Student: What does the starting design look like on its target, a cyanobacterial GUN4-like domain-containing protein?

Target: MSNDNYYPRHSVDYSKLQQLLSEGKWREADYETYLVMLEVVGRKEGDWIRPEEIKNFPTTDLLAIDKLWIKYSSDKFGFSIQKKIYIDNKQSVEKLSIQDSGIISNESVEFVKRVGWQMDSYKDLIFDITQAPKGHLPGCWAFRFFGFGWYLMSHKGI

Starting minibinder: MNLIELQIMIYKVSKIVIIEEIRKKLMKIKKENGESEDMAPTSPKVIKKMAKVLRELRKEALAQ

Backbone model:
């Protein structure tokens, strides 16, 4: 029995995600990424992942998903690609002052700009790899979990 | 304010406010405005209302 107080979640099958990515079906791969992340934490389609479940997301599953995205996108997409952009922009943004209610940090704003997420709707995501900027996908973690997916950028395994 | 900025705001507020309280209040706003429970199709009017509630929740939490 693991220290995570879970029975093994070893039934999660990534073969559909791998096939979608290998065929360049980026929209379908993003949705499948949402579904497999839910399955890893024991939730079903239509649900959301709670902050503790993101923080404690099994590193092996997170890396498996990330490696598939990196492999089939030639290093353009993936959680670790996005985290590197986030970290790099944090260093470059320290001098900027962006005023709203004081809630939204400068590094978050610059990350959103860099990965091309300055949009009014989820439908505006770019699923054409030749047009999307680096780090644009997967988008599901930022848009489908009520904002709680943003805990992913501080996950220790990536 | 757009959708991704709202979601960043939800994330920031969730660090000091009970998550179920946030979800309950935001879903009430969507229901009252005839929108589905999916965050993705959220109109600019509803986004404004949600942001206002998030600022109020944060203010209350910081006050004690």
């Amino acid at each position: 029995m693991s220290n995570d107080n879970y029975y093994p979640r070893h039934s999660v099958d990534y073969s559909k995600l791998q096939q979608l990515l290998s065929e360049g079906k980026w929209r379908e791969a993003d949705y499948e990424t949402y579904l497999v992340m839910l399955e890893v934490v024991g939730r079903k389609e239509g649900d959301w992942i709670r902050p503790e479940e993101i923080k404690n997301f099994p590193t092996t599953d997170l890396l498996a998903i990330d490696k598939l995205w990196i492999k089939y996108s030639s290093d353009k997409f993936g959680f670790s690609i996005q985290k590197k952009i986030y970290i790099d922009n944090k260093q470059s943004v320290e001098k900027l002052s962006i005023q709203d209610s004081g809630i939204i940090s400068n590094e978050s704003v610059e990350f959103v700009k860099r990965v091309g997420w300055q949009m009014d709707s989820y439908k505006d995501l770019i699923f054409d790899i030749t047009q999307a900027p680096k780090g644009h996908l997967p988008g599901c973690w930022a848009f489908r979990f009520f904002g709680f997916g943003w805990y992913l950028m501080s996950h220790k395994g990536i | 304010m757009n959708l991704i900025e709202l979601q960043i705001m939800i994330y920031k507020v969730s660090k000091i406010v009970i998550i179920e309280e946030i979800r309950k209040k935001l879903m009430k706003i969507k229901k009252e405005n005839g929108e589905s429970e999916d965050m993705a199709p959220t109109s600019p009017k509803v986004i404004k209302k949600m942001a206002k509630v998030l600022r109020e929740l944060r203010k209350e939490a910081l006050a004690q």

Tutor: All structures and binding effects here are computed, not measured. The binder's first helix lays Ile4, Ile8, Ile10 and Tyr11 on a greasy, largely aromatic target surface that includes Phe143, Phe146, Phe148, Trp150 and Tyr151. Its second helix reaches the target's Trp48, Pro51 and Phe146. Each candidate alters the incumbent, the best binder so far.

Student: Binder Ile10 rests on the target's Phe146 and Phe148. What does Ile10→Trp do?

Tutor: Predicted binding is weaker, and no reliable pose emerges. The indole may be too bulky to fit against those rings.

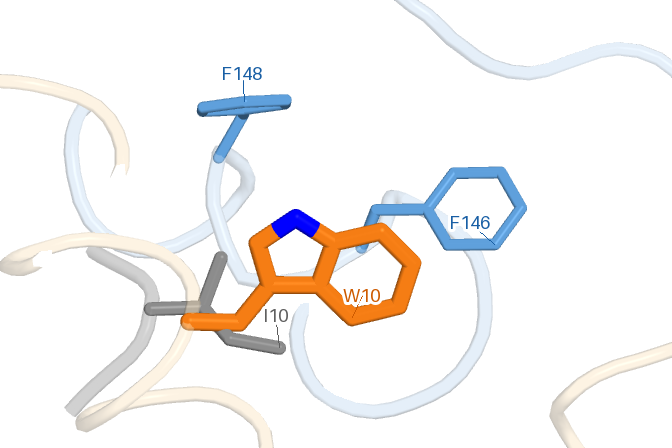
Ile10→Trp by target Phe146 and Phe148, with the old side chain gray, the new one orange and target residues blue. These views use one predicted model apiece and draw its polar contacts as dashes; the text counts only contacts that most of the models share.

Student: And Lys15→Tyr, where the lysine only grazes target Tyr151?

Tutor: A large predicted loss, with the binder's placement uncertain. So slight a contact hardly explains it; perhaps this edge position prefers a flexible, polar side chain.

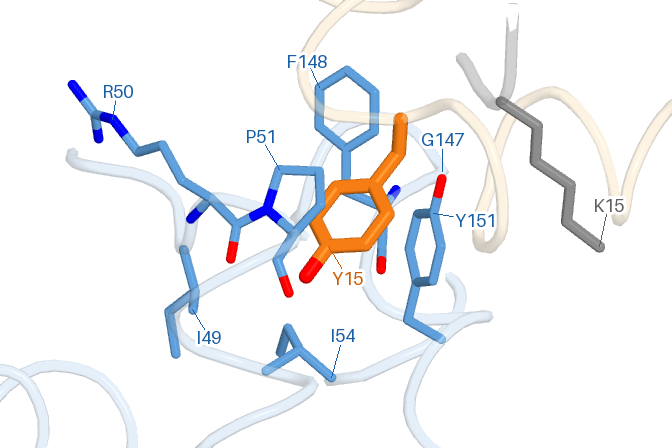
Lys15→Tyr laid onto the earlier pose, near target Pro51, Phe148 and Tyr151.

Student: What about Lys15→Gln at the same spot?

Tutor: Predicted binding is essentially unchanged, so the incumbent stays. Glutamine also brushes target Tyr151, and binder Met39 picks up target Trp48. The positive charge appears dispensable.

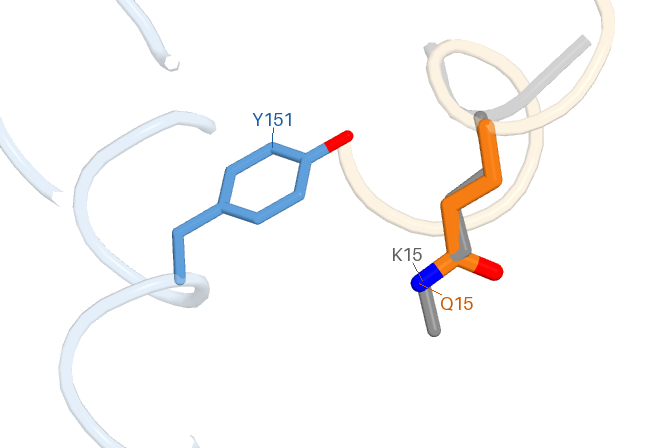
Lys15→Gln beside target Tyr151.

Student: Met39, in a binder loop, leans on target Phe146. How does Met39→Glu fare?

Tutor: It is expected to reduce affinity sharply, and it yields no trustworthy pose. A carboxylate may be costly to strip of water beside an aromatic ring.

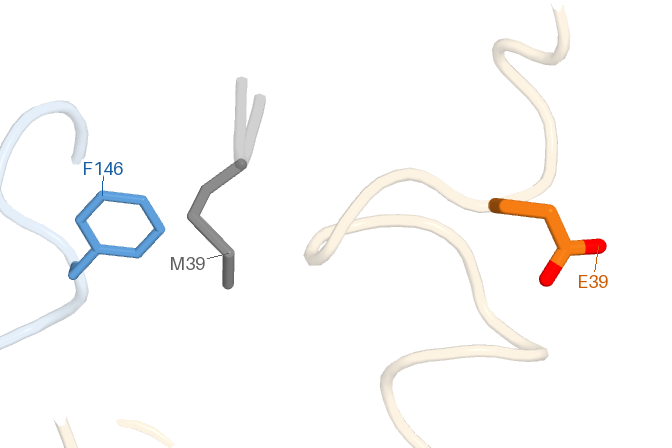
Met39→Glu laid onto the earlier pose, by target Phe146.

Student: Glu20, on the binder's second helix, scarcely reaches target Trp48. What happens with Glu20→Leu?

Tutor: Predicted binding is much weaker, without a dependable pose. The contacts don't explain this, though glutamate may help by keeping an exposed face polar.

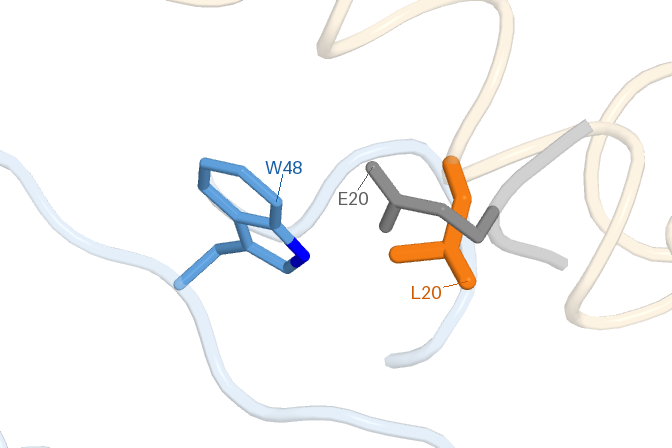
Glu20→Leu near target Trp48.

Student: Binder Ser14 touches the target's Phe148 and hydrogen-bonds to its Tyr151. And Ser14→Trp?

Tutor: The predicted loss is large, and the binder finds no convincing position. Tryptophan removes the hydroxyl and probably overfills a tight space.

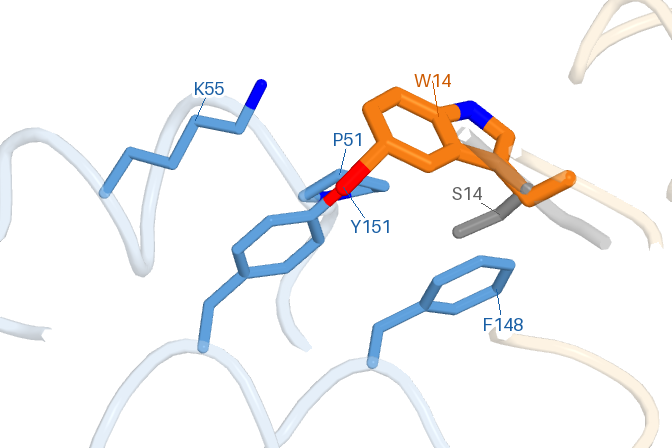
Ser14→Trp among target Pro51, Lys55, Phe148 and Tyr151.

Student: What about Leu3→Ile? The binder's leucine skims the target's Met119, Asp120, Tyr122 and Phe143.

Tutor: Expected affinity hardly moves, and Leu3 stays. Isoleucine settles against target Asp120, while binder Ile10 loses target Phe146. This peripheral position seems to accept either shape.

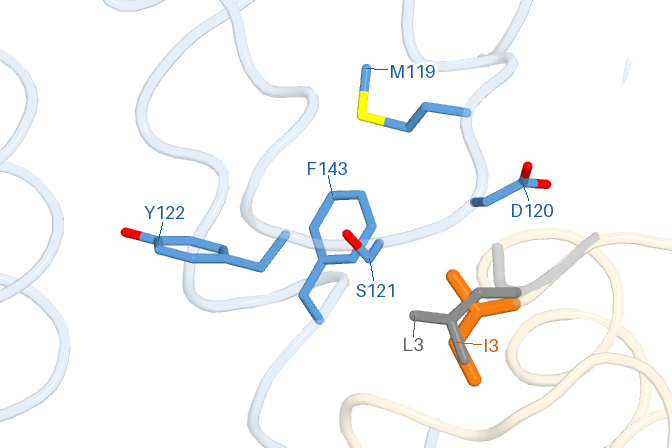
Leu3→Ile near target Met119, Asp120, Tyr122 and Phe143.

Student: Arg23, on the binder's second helix, lies against target Trp48 and Phe146. What comes of Arg23→His?

Tutor: A predicted gain, making this the new incumbent. Histidine keeps both partners, and binder Ile19 adds target Arg50. A compact polar ring may fit these aromatics better than a long, charged chain.

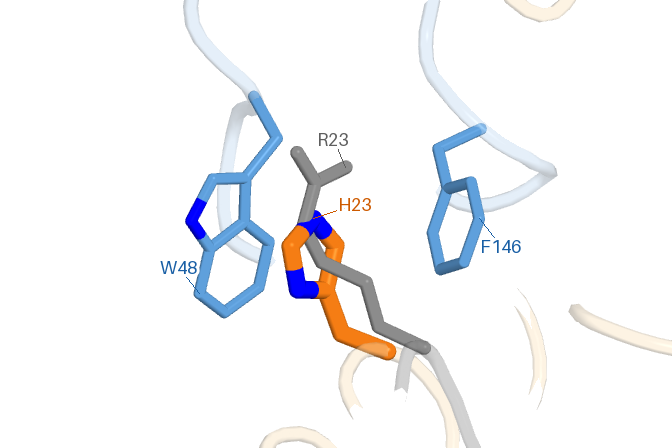
Arg23→His with target Trp48 and Phe146.

Student: With His23 in place, what does Met39→Ala do to the loop residue on target Phe146?

Tutor: Predicted binding holds about level, so Met39 is retained. Alanine just brushes target Arg144. Binder Met9 and Lys12 gain contacts, while Asn2, Ile4 and Ile19 lose some. Methionine's packing looks optional, suggesting that glutamate's trouble is its charge.

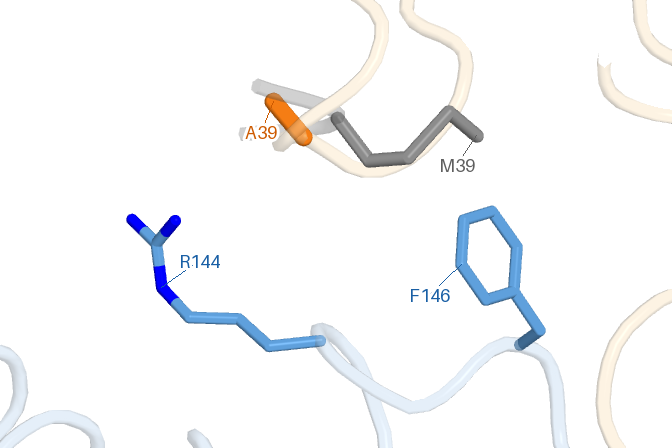
Met39→Ala near target Arg144 and Phe146.

Student: And Ser14→Trp on this incumbent, again replacing the serine that meets target Phe148 and Tyr151?

Tutor: Predicted binding is weaker, and the binder sits differently. Tryptophan now lies among the target's Ser108, Val112, Trp117, Ala142, Gly147 and Trp150, hydrogen-bonding to the Ala142 backbone. It probably cannot fit the serine's site, and its new contacts belong to a less favorable arrangement.

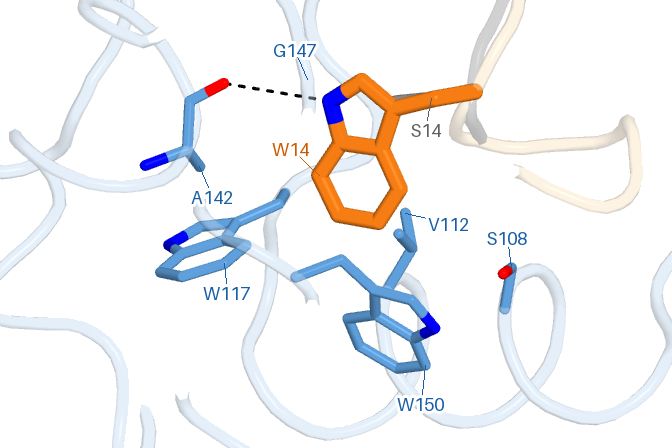
Ser14→Trp with the old binder laid onto the new pose, by target Val112, Trp117, Ala142 and Trp150.

Student: Binder Ile10 now touches target Phe146, Gly147 and Phe148. What about Ile10→Leu?

Tutor: That is expected to reduce affinity greatly. Leucine keeps only Phe146, and binder Asn2, Ile4 and Gln7 lose contacts, although Met39 gains target Trp48. With tryptophan also disfavored, the site seems to need isoleucine's particular shape, branched close to the backbone.

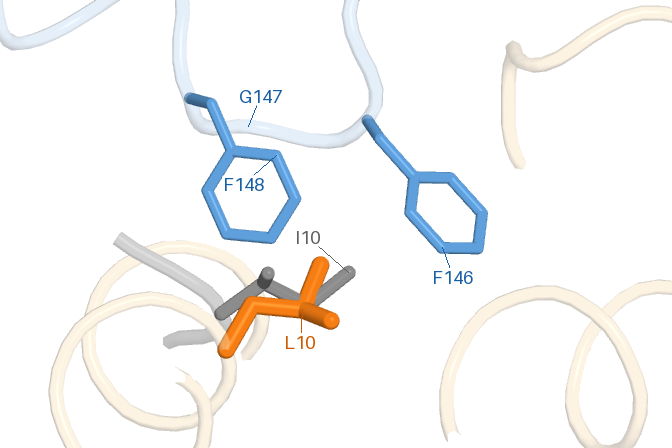
Ile10→Leu against target Phe146, Gly147 and Phe148.

Student: How does His23→Phe do, given the histidine's contacts with target Trp48 and Phe146?

Tutor: Predicted binding falls steeply, and the pose is unresolved. A ring alone is evidently insufficient; histidine's smaller size or its polarity may matter.

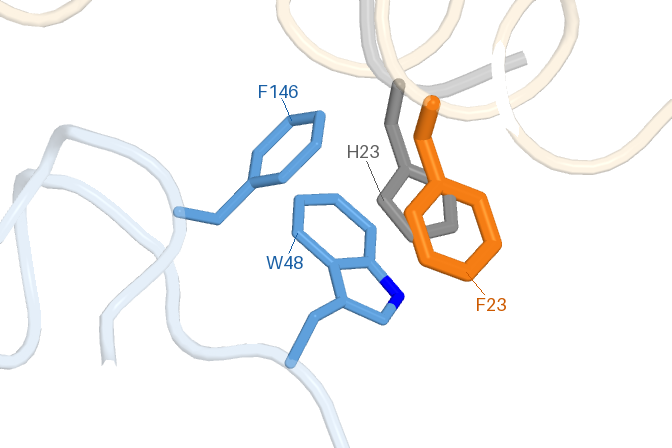
His23→Phe laid onto the earlier pose, by target Trp48 and Phe146.

Student: And His23→Pro, against those same rings?

Tutor: A predicted loss. Proline keeps both and adds target Phe148, but binder Ile4 loses target Ala142, and binder Gln7 loses its packing and hydrogen bond with target Phe143. Proline may distort the second helix and so unsettle the first.

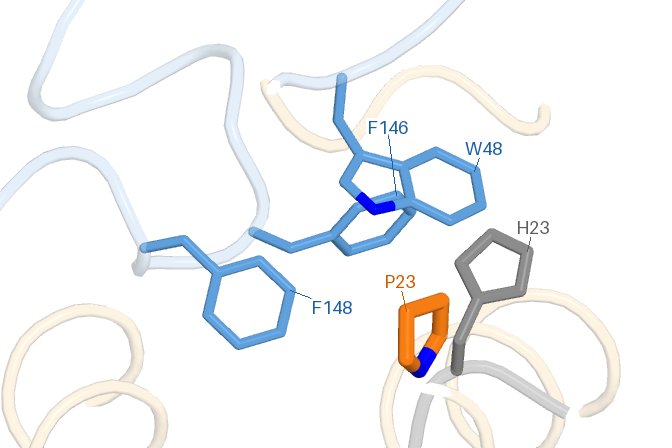
His23→Pro with target Trp48, Phe146 and Phe148.

Student: Asn2, just before the binder's first helix, touches target Met119 and hydrogen-bonds to its backbone. What does Asn2→Thr do?

Tutor: It is expected to enhance affinity, and it joins His23 in the incumbent. Threonine stays against Met119 without the hydrogen bond, while binder Asp38 forms a salt bridge with target Arg144. Threonine often caps the start of a helix, which might help seat the binder, but the link to that distant bridge is unclear.

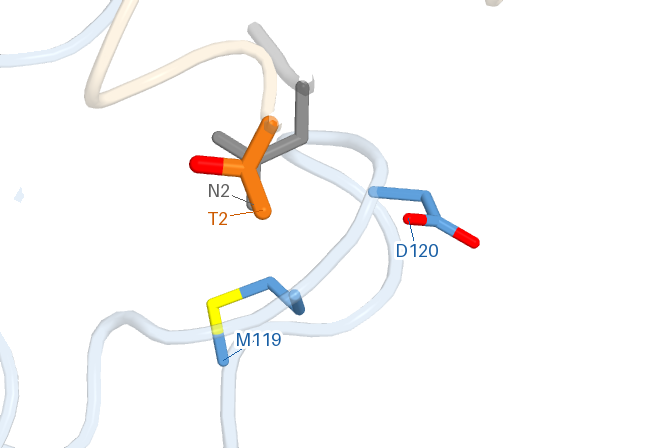
Asn2→Thr beside target Met119 and Asp120.

Student: Binder Tyr11 lies on target Trp150 and Tyr151. What about Tyr11→His?

Tutor: Predicted binding is far weaker. Histidine retains both partners, and binder Lys15 now presses on Tyr151, but binder Ile22 loses target Phe146. The smaller, more polar ring probably covers this aromatic patch less well.

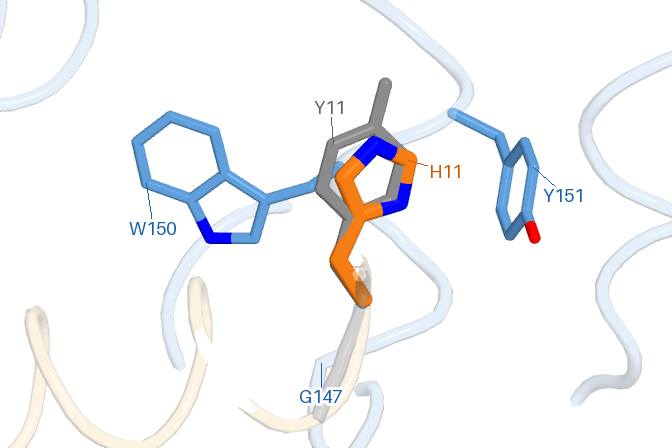
Tyr11→His near target Gly147, Trp150 and Tyr151.

Student: And Tyr11→Val at that patch?

Tutor: There is a predicted loss, though a milder one. Valine meets the target's Gly147, Phe148 and Tyr151 but misses Trp150. Binder Gln7 gains hydrogen bonds to the target backbone, while Ile4 and Ile10 shed contacts. Both substitutions suggest that tyrosine's broad ring matters.

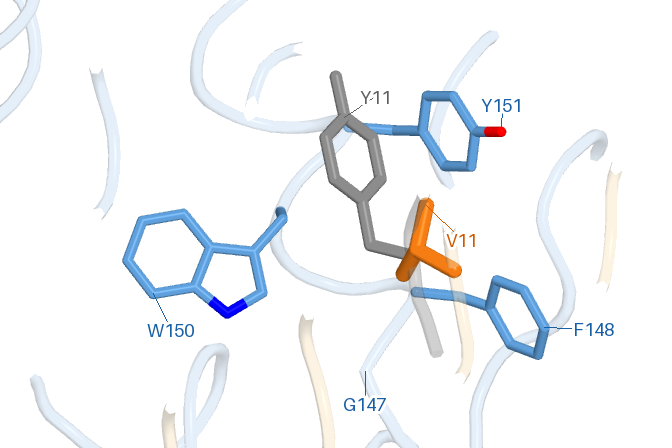
Tyr11→Val among target Gly147, Phe148, Trp150 and Tyr151.

Student: What happens with Lys15→Leu, at the binder position that skirts target Tyr151?

Tutor: Expected affinity drops heavily, and no pose is credible. Since glutamine is tolerated while tyrosine and leucine are not, polarity seems the likely requirement.

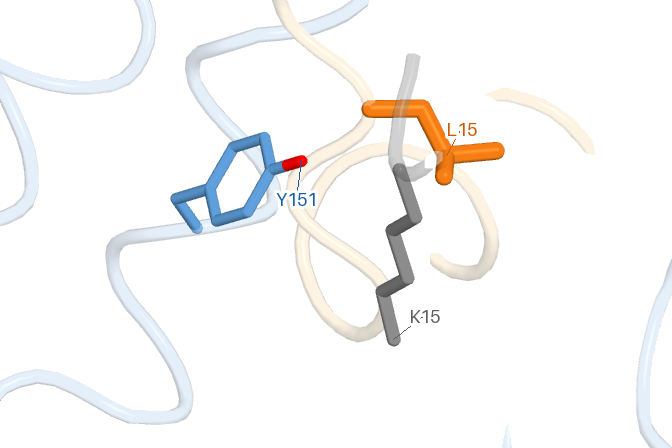
Lys15→Leu laid onto the earlier pose, beside target Tyr151.

Student: Which design comes out best overall?

Tutor: The one carrying Asn2→Thr/Arg23→His. Its predicted binding is much stronger than the starting design's, and its interface is modelled with confidence.

Final minibinder: MTLIELQIMIYKVSKIVIIEEIHKKLMKIKKENGESEDMAPTSPKVIKKMAKVLRELRKEALAQ

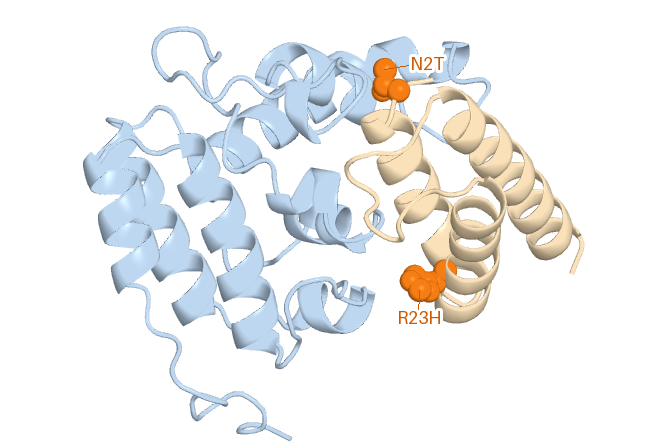
The final complex, target pale blue and binder pale orange, with the changed side chains Thr2 and His23 as orange spheres.

Student: So what does this target want from a binder?

Tutor: The predictions favor a helix closely fitted to its aromatic surface. That means isoleucine at binder position 10 against target Phe146, Gly147 and Phe148, tyrosine at 11 over target Trp150 and Tyr151, and a small hydrogen-bonding serine at 14. Binder Ile4 and Ile8 add hydrophobic packing, Gln7 bonds to the target backbone, and Asp38 pairs with target Arg144, though none of these is varied here.

Around that core, the predictions favor histidine at binder position 23 against target Trp48 and Phe146, threonine at 2 beside target Met119, and polar residues at 15 and 20. Positions 3 and 39 allow some latitude. They disfavor tryptophan at 10 or 14, leucine at 10, smaller side chains at 11, phenylalanine or proline at 23, glutamate at 39, and greasy replacements at 15 or 20.